# Reading an antibody interface on the XerC core-binding domain

The starting design is an antibody Fv set against a helical, arginine-rich face of the core-binding domain of tyrosine recombinase XerC from Azotobacter vinelandii.

Target: MQADLDAFLDHLRNERQVSQHTLDGYRRDLAKVHAHCEREGLDAWSALDAGRLRRLIARLHLQGHSSRSLARLLSALRGFYRYLL

Starting design: VH: QVQLVESGGGVVRPGRSLRLSCAASGFTLGDYDMNWVRQAPGKGLEWVAYIINREGDAYYRDSVKGRFTISRDDSKNTLYLQMNSLRTEDTAVYYCARDERYEVDDFYDAEYMDVWGLGTTVTVSS VL: DIVMTQSPLSLSVTPGEPASISCRSSQSLLDANGINYLDWYLQKPGHSPQLLIYLASNRFSGVPDRFSGSGSGTEYTLKISRVEAEDVGVYYCMQNLEISLTFGQGTKLEIK

A model of the two together, with the target as the first chain:
Amino acid sequence: MQADLDAFLDHLRNERQVSQHTLDGYRRDLAKVHAHCEREGLDAWSALDAGRLRRLIARLHLQGHSSRSLARLLSALRGFYRYLL
Amino acid sequence: QVQLVESGGGVVRPGRSLRLSCAASGFTLGDYDMNWVRQAPGKGLEWVAYIINREGDAYYRDSVKGRFTISRDDSKNTLYLQMNSLRTEDTAVYYCARDERYEVDDFYDAEYMDVWGLGTTVTVSS
Amino acid sequence: DIVMTQSPLSLSVTPGEPASISCRSSQSLLDANGINYLDWYLQKPGHSPQLLIYLASNRFSGVPDRFSGSGSGTEYTLKISRVEAEDVGVYYCMQNLEISLTFGQGTKLEIK
């Protein structure tokens, strides 16, 4: 799972040429998703289905993340899954 | 110096379209989430639209959904608001505003609108 | 939507005297992490809005220390310890908890 994240972040840096500020934002949000996957015992990104993702979002919201912070996290995740395809 | 300048306002009849532009200088617009906020004559501030800098996900106030589209062109460092099917209640000064994201701690983020444009006036009247 | 209600809507202050503006939200802006998602803006006559206070109590860069914010949950206050002529304008509270940002009605500050 981490190797795919690292490859995506390299893709953002090298091919999309996002700034370091934007890259750090993606890294922070995707790290939250990866930590959730580790707690749930998932070992592949394909195992994070829509139901698990809804539970993740609900959990982060209860922990104090704002709706805009979660929208940004979802945006990062959509970009990541688009890259994996 | 960081600056936002709106343009494209005007006087139009109901049902017509306008496209507002917001030109950014002194920073890369694509690194920030952006808002459109409007103010009707003699009234308070009202949020209109929001775009996330990453994959371009957009959100709208209910009264403009399906009529307005927020977008950006990173090559021109410019934010847009396409306004279709304009109504008299859309009459306002329109501001673009930059969301600065900051870390509250290692795990939590928040944002504030730290840079506002000068505004452009849209008048919808018959 | 979260409704933001300001009081007073108009305030006339003698220069050098304090001013206080209240803001109430229809639901709590306090999250489980102890963060209050409430910002304050000033719109001076003929100008666009400018940020004063973020997360209820933090002064934005360049904002004079006579401005302070306080409150939690559903009740918030902006205070100006000594009003100056440059402080005239309309003050707005705004919630930043939800994607749909909502502003208070505004409080017009005038000099007597």

Numbering runs sequentially along each chain. Antibody residues are marked heavy or light, and unmarked residues belong to the target. All structures and changes in binding are computed, not measured.

Heavy-chain carboxylates pair with Arg68 and Arg72. CDR-H2 sits around Ser75, CDR-H3 reaches Arg28, and the light chain follows the stretch from Gln63 to Arg68.

## 1. Heavy Glu55→Gln

Heavy Glu55 forms salt bridges with Arg16 and Arg82. With glutamine, the variant ranks worse. The amide hydrogen-bonds to Tyr26 and Arg82 but carries no charge, which probably accounts for the loss.

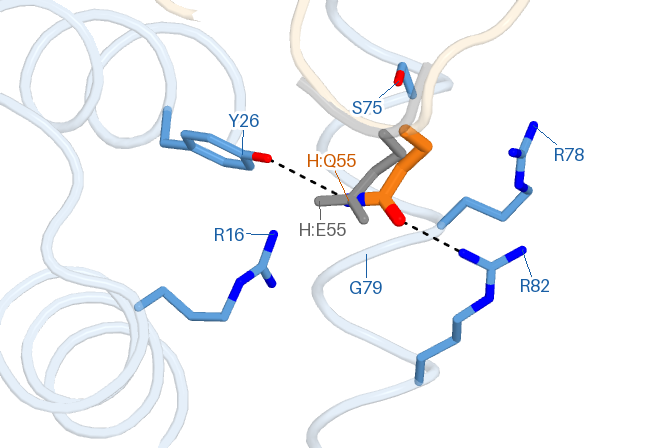
Heavy Glu55→Gln near Arg16 and Arg82, with the old side chain gray, the new one orange and target residues blue. The close-ups each come from a single predicted structure, whose polar contacts are dashed; the text goes by what most predictions agree on, which may be fewer bonds.

## 2. Light Asp31→His/Leu97→Asn/Ile99→Gln

Light Asp31 touches Gly64, light Leu97 shares a backbone hydrogen bond with Ser67, and light Ile99 rests against Ser67 and Arg68. Predicted affinity falls. Histidine adds a hydrogen bond to Gly64, but the backbone bonds to Ser67 and Arg68 disappear, suggesting a loosened CDR-L3.

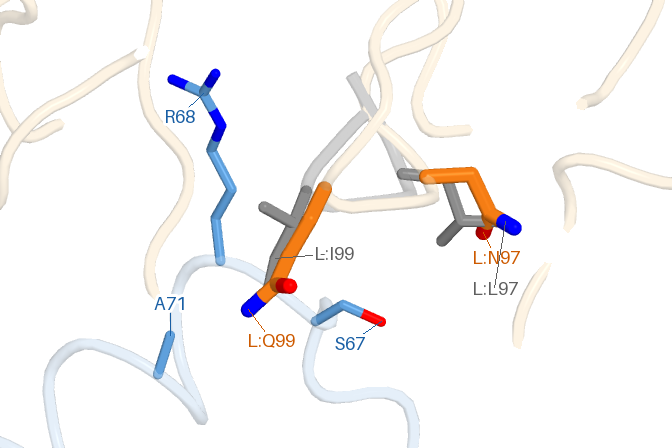
Light Leu97→Asn/Ile99→Gln beside Ser67 and Arg68.

## 3. Heavy Arg101→Lys

Heavy Arg101 pairs with Asp29 while lying near positive Arg28, Lys32 and Arg72. The variant ranks about the same and is not kept. Lysine loses the salt bridge but escapes two like charges, so the effects may cancel.

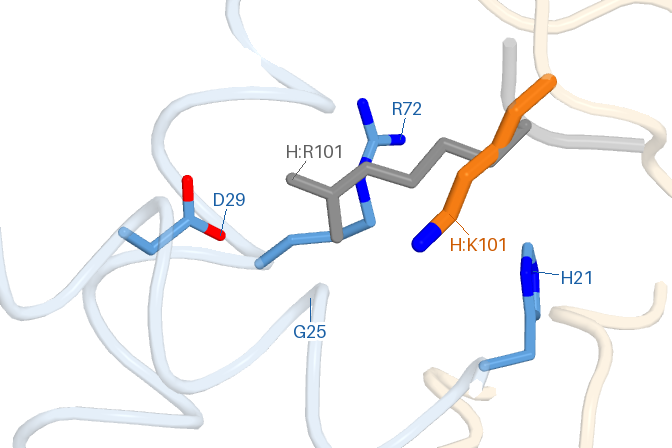
Heavy Arg101→Lys near Asp29 and Arg72.

## 4. Heavy Tyr59→Ala

The ring of heavy Tyr59 covers Ala71. Predicted affinity falls sharply. Alanine makes no lasting contact, so a large side chain seems necessary to reach this small, nonpolar residue.

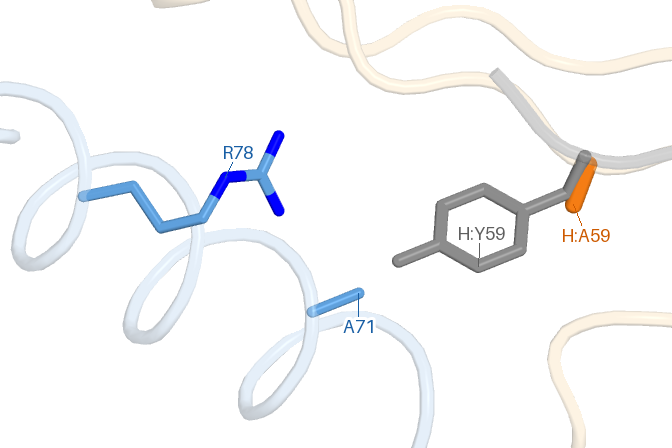
Heavy Tyr59→Ala with Ala71 and Arg78.

## 5. Heavy Arg54→Phe/Arg101→Pro and light Ile99→Thr

Both arginines pair with Asp29, and heavy Arg54 also hydrogen-bonds to the Gly25 and Arg72 backbones. Light Ile99 contacts Ser67 and Arg68. This variant ranks far lower.

Phenylalanine settles against Leu12, Arg16, Val18 and Tyr26, proline meets His21, and threonine preserves the old contacts. Losing both bridges or stiffening CDR-H3 could be responsible.

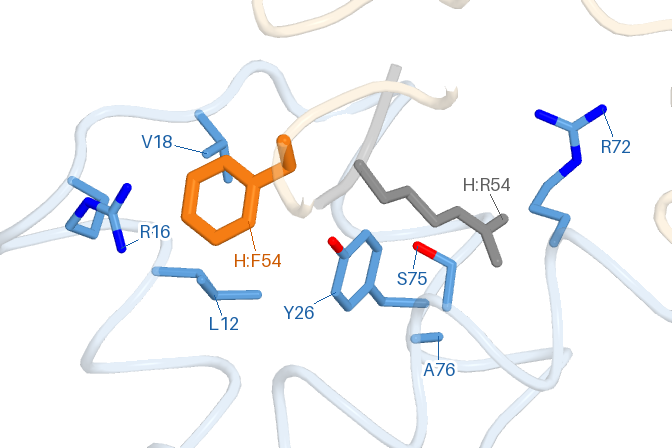
Heavy Arg54→Phe among Leu12, Arg16, Val18 and Tyr26.

## 6. Heavy Glu103→Tyr

Heavy Glu103 lies along Arg28 and forms a salt bridge with it. The variant ranks slightly higher and becomes the running best. Tyrosine keeps the packing, suggesting that a ring against arginine can replace this charge pair.

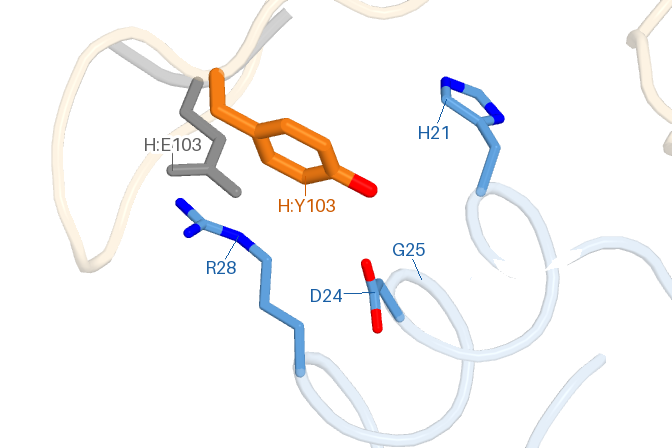
Heavy Glu103→Tyr beside Arg28.

## 7. Heavy Asp106→Pro/Glu111→Asp and light Asp31→Gln

The heavy Asp106 backbone bonds to Arg28, heavy Glu111 pairs with Arg72, and light Asp31 touches Gly64. Predicted affinity rises, and all three substitutions are carried forward.

Proline only grazes Arg28, aspartate retains the Arg72 bridge, and glutamine stays on Gly64. Nearby, light Asn33 gains hydrogen bonds to the Gln63 and Gly64 backbones. Better loop seating is plausible, though no single substitution can be credited.

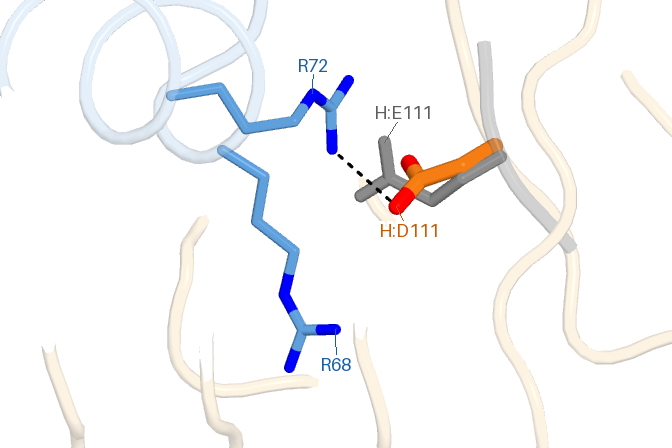
Heavy Glu111→Asp with Arg68 and Arg72.

## 8. Heavy Glu100→Val/Asp111→Gln and light Asn33→Pro

Heavy Glu100 brushes His21, heavy Asp111 pairs with Arg72, and light Asn33 bonds to Gln63 and Gly64. The ranking hardly moves, and the running best stands.

Valine has no stable contact, proline loses the hydrogen bonds, and glutamine bonds to Arg72 while leaning on Arg68. New CDR-H3 bonds to His21 and Gly25 may compensate.

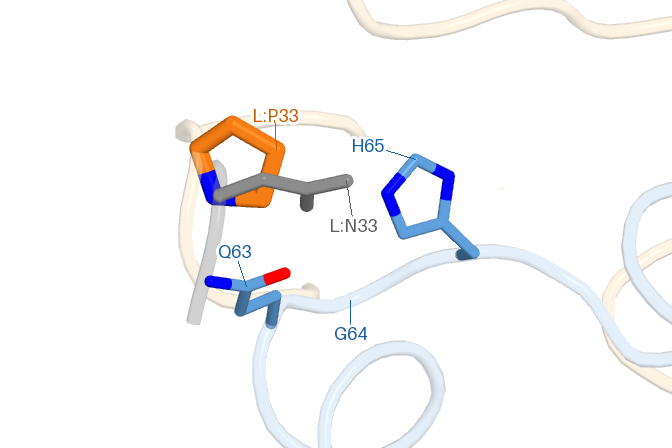
Light Asn33→Pro beside Gln63 and Gly64.

## 9. Heavy Asp57→Trp

Heavy Asp57 hydrogen-bonds to Ser75 and pairs with Arg78. Predicted affinity holds roughly steady, so aspartate stays. Tryptophan spreads over Leu74, Ser75 and Arg78, apparently trading polar bonds for packing of similar value.

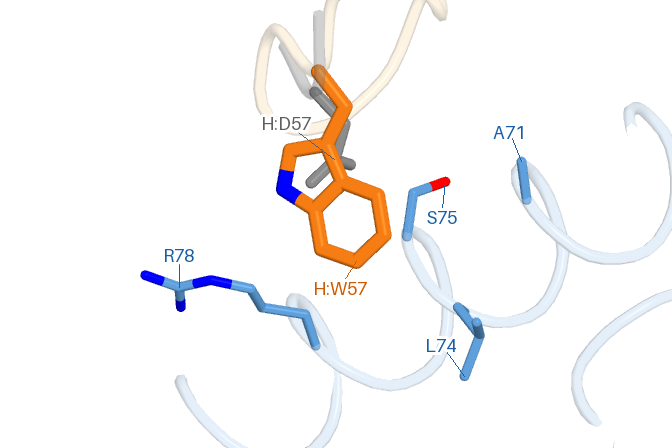
Heavy Asp57→Trp near Leu74, Ser75 and Arg78.

## 10. Heavy Asn35→Tyr/Asp57→Glu and light Gln31→Tyr

Heavy Asn35 hydrogen-bonds to Arg68, heavy Asp57 holds Ser75 and Arg78, and light Gln31 touches Gly64. The combination ranks far worse.

Glutamate keeps both partners and light Tyr31 adds a bond to His61, but heavy Tyr35 merely presses against Arg68. Heavy Tyr50 and heavy Tyr59 lose their packing, perhaps displaced by the added bulk.

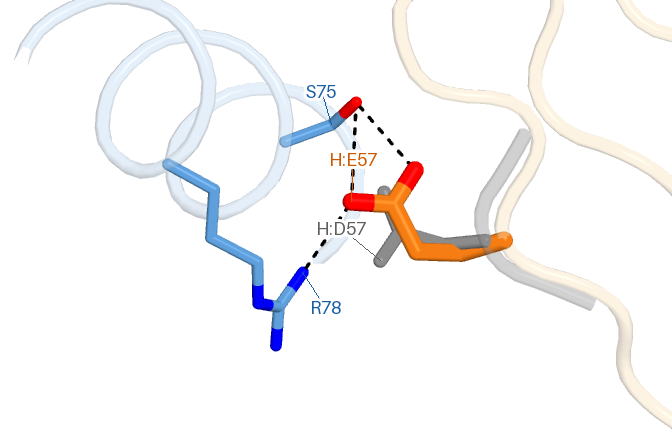
Heavy Asp57→Glu with Ser75 and Arg78.

## 11. Heavy Asp57→Leu/Tyr108→Asn and light Ile99→Thr

Heavy Asp57 engages Ser75 and Arg78, heavy Tyr108 lies against Gln63 and His65, and light Ile99 meets Ser67 and Arg68. This variant ranks lower.

Leucine offers only packing, asparagine scarcely reaches the target, and threonine leaves Ser67. Since heavy position 57 tolerates uncharged tryptophan, the other two substitutions are likelier causes.

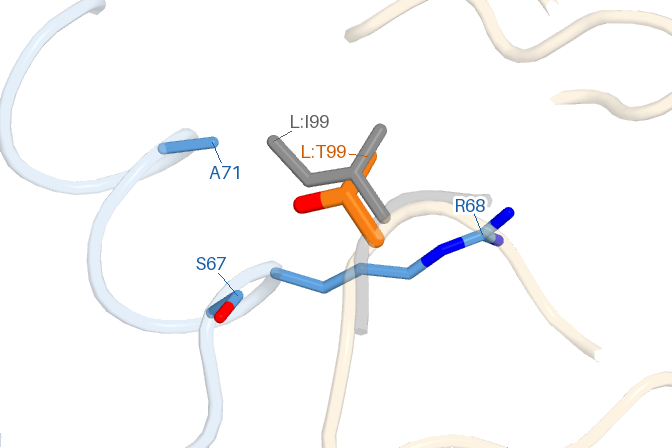
Light Ile99→Thr beside Ser67 and Arg68.

## 12. Heavy Arg54→Ile/Asp111→Glu and light Ile99→Thr

Heavy Arg54 bonds to Gly25, Asp29 and Arg72, heavy Asp111 pairs with Arg72, and light Ile99 contacts Ser67 and Arg68. Predicted affinity falls steeply.

Isoleucine moves onto Val18, Thr22 and Tyr26, while the other two positions keep their partners. Backbone bonds from neighboring residues to Ser75 and Ser69 vanish, hinting at shifted loops, but the cause is not isolated.

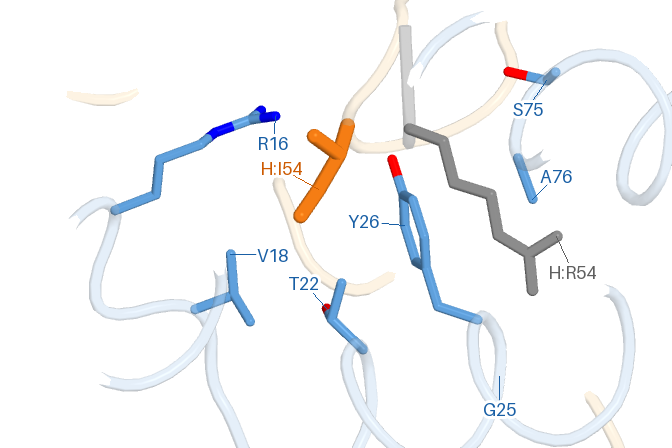
Heavy Arg54→Ile near Val18, Thr22 and Tyr26.

## 13. Heavy Arg54→Leu/Ala58→Lys and light Ile35→Leu

Heavy Arg54 again holds Gly25, Asp29 and Arg72, whereas heavy Ala58 and light Ile35 make no persistent contact. Ranking slightly better, this variant becomes the running best.

Heavy Leu54 nestles against Arg16, Val18 and Tyr26, and heavy Asn53 gains a bond to Thr22. The other new residues stay off the target. Leucine may suit this patch, but phenylalanine and isoleucine reach it in much poorer variants, so shape or the accompanying substitutions probably matter.

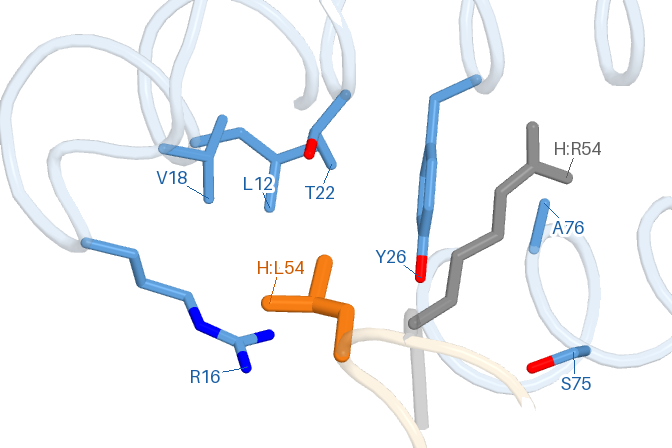
Heavy Arg54→Leu among Arg16, Val18 and Tyr26.

## 14. Heavy Tyr50→Glu/Asp109→Thr/Ala110→Glu

Heavy Tyr50 rests against Arg68, heavy Asp109 bonds to Ser69 and Arg72, and heavy Ala110 skims Arg72. The result ranks far lower.

Heavy Glu50 pairs with Arg68, heavy Glu110 bonds to Ser66, and threonine holds Arg72 only through its backbone. Heavy Asp33 loses its Arg72 bridge and heavy Asn35 its Arg68 bond. The new acids apparently cannot make up for a disrupted network.

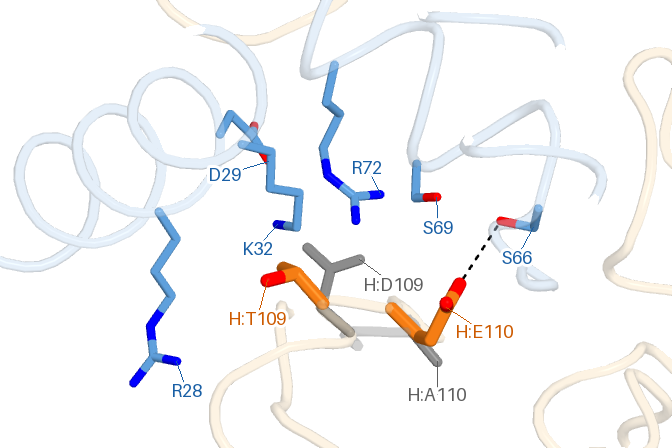
Heavy Asp109→Thr/Ala110→Glu near Ser66, Ser69 and Arg72.

## 15. Heavy Pro106→Tyr/Tyr108→Ile/Asp109→Lys

The heavy Pro106 backbone now bonds to Arg28, heavy Tyr108 covers Gln63 and His65, and heavy Asp109 engages Ser69 and Arg72. Together the substitutions rank worse.

Tyrosine adds packing against Arg28, but isoleucine only brushes His65, and lysine pairs with Asp29 while crowding Lys32 and Arg72. Repulsion and lost ring contacts may both contribute.

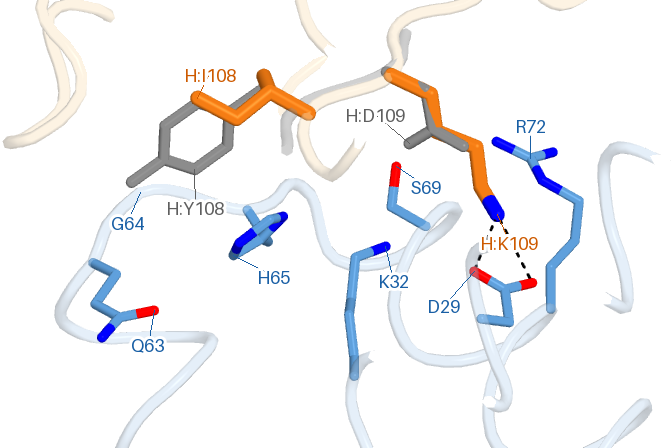
Heavy Tyr108→Ile/Asp109→Lys with Asp29, Lys32, His65 and Arg72.

## 16. Heavy Glu55→Met/Tyr103→Glu/Phe107→Asp

Heavy Glu55 bridges Arg16 and Arg82, heavy Tyr103 lies on Arg28, and heavy Phe107 touches Lys32, Gln63 and His65. Predicted affinity is essentially unchanged, and none is kept.

Methionine fits against Ser75, Arg78, Gly79 and Arg82, glutamate restores the Arg28 bridge, and aspartate makes little contact. Methionine's broader packing may offset the lost charge where glutamine's does not.

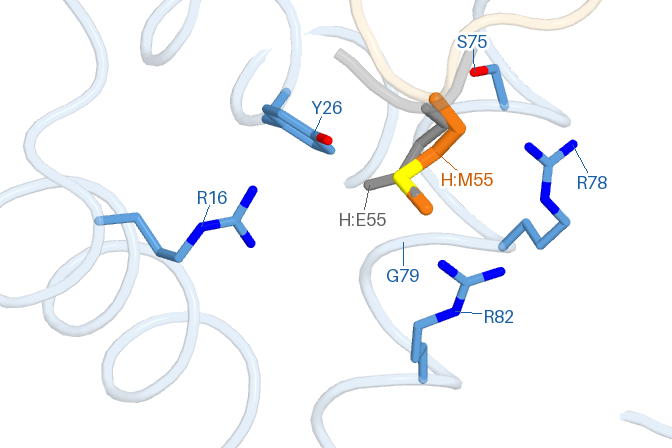
Heavy Glu55→Met near Ser75, Arg78, Gly79 and Arg82.

## What the target wants from a binder

Variant 13 is the overall best and ranks far better than the start, with a confidently predicted interface. It carries heavy Arg54→Leu/Ala58→Lys/Glu103→Tyr/Asp106→Pro/Glu111→Asp and light Asp31→Gln/Ile35→Leu.

Final design: VH: QVQLVESGGGVVRPGRSLRLSCAASGFTLGDYDMNWVRQAPGKGLEWVAYIINLEGDKYYRDSVKGRFTISRDDSKNTLYLQMNSLRTEDTAVYYCARDERYYVDPFYDADYMDVWGLGTTVTVSS VL: DIVMTQSPLSLSVTPGEPASISCRSSQSLLQANGLNYLDWYLQKPGHSPQLLIYLASNRFSGVPDRFSGSGSGTEYTLKISRVEAEDVGVYYCMQNLEISLTFGQGTKLEIK

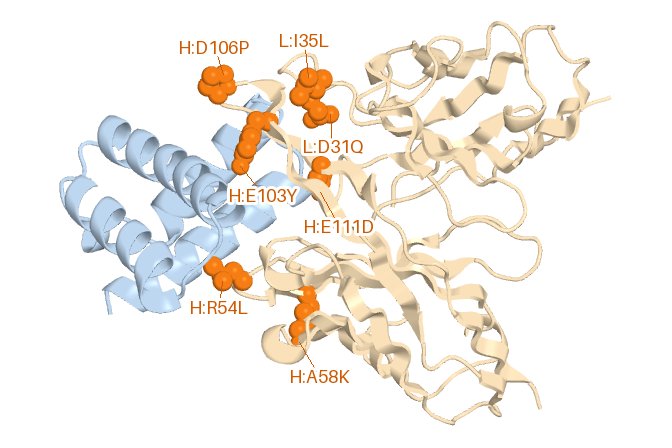
The final complex, with the target pale blue, the binder pale orange and side chains that differ from the start as orange spheres.

The predictions favor well-placed acids: heavy Asp33, heavy Asp109 and heavy Asp111 around Arg72, and heavy Asp99 on Arg68, supported by heavy Asn35 and heavy Tyr50. At heavy 55 they prefer glutamate to glutamine, though methionine may serve.

They also favor packing, most clearly heavy Tyr59 over Ala71 and, slightly, heavy Tyr103 along Arg28. Heavy Leu54, heavy Tyr108 and light Ile99 look favorable too, although that evidence comes from combined substitutions. Heavy 57 accepts aspartate or tryptophan, and heavy 101 arginine or lysine.

The clearest thing to avoid is truncating heavy Tyr59. More tentatively, the predictions discourage bulk at heavy 35, positive charge at heavy 109, polar replacements at light 99, and extra acids that disturb the network around Arg68 and Arg72.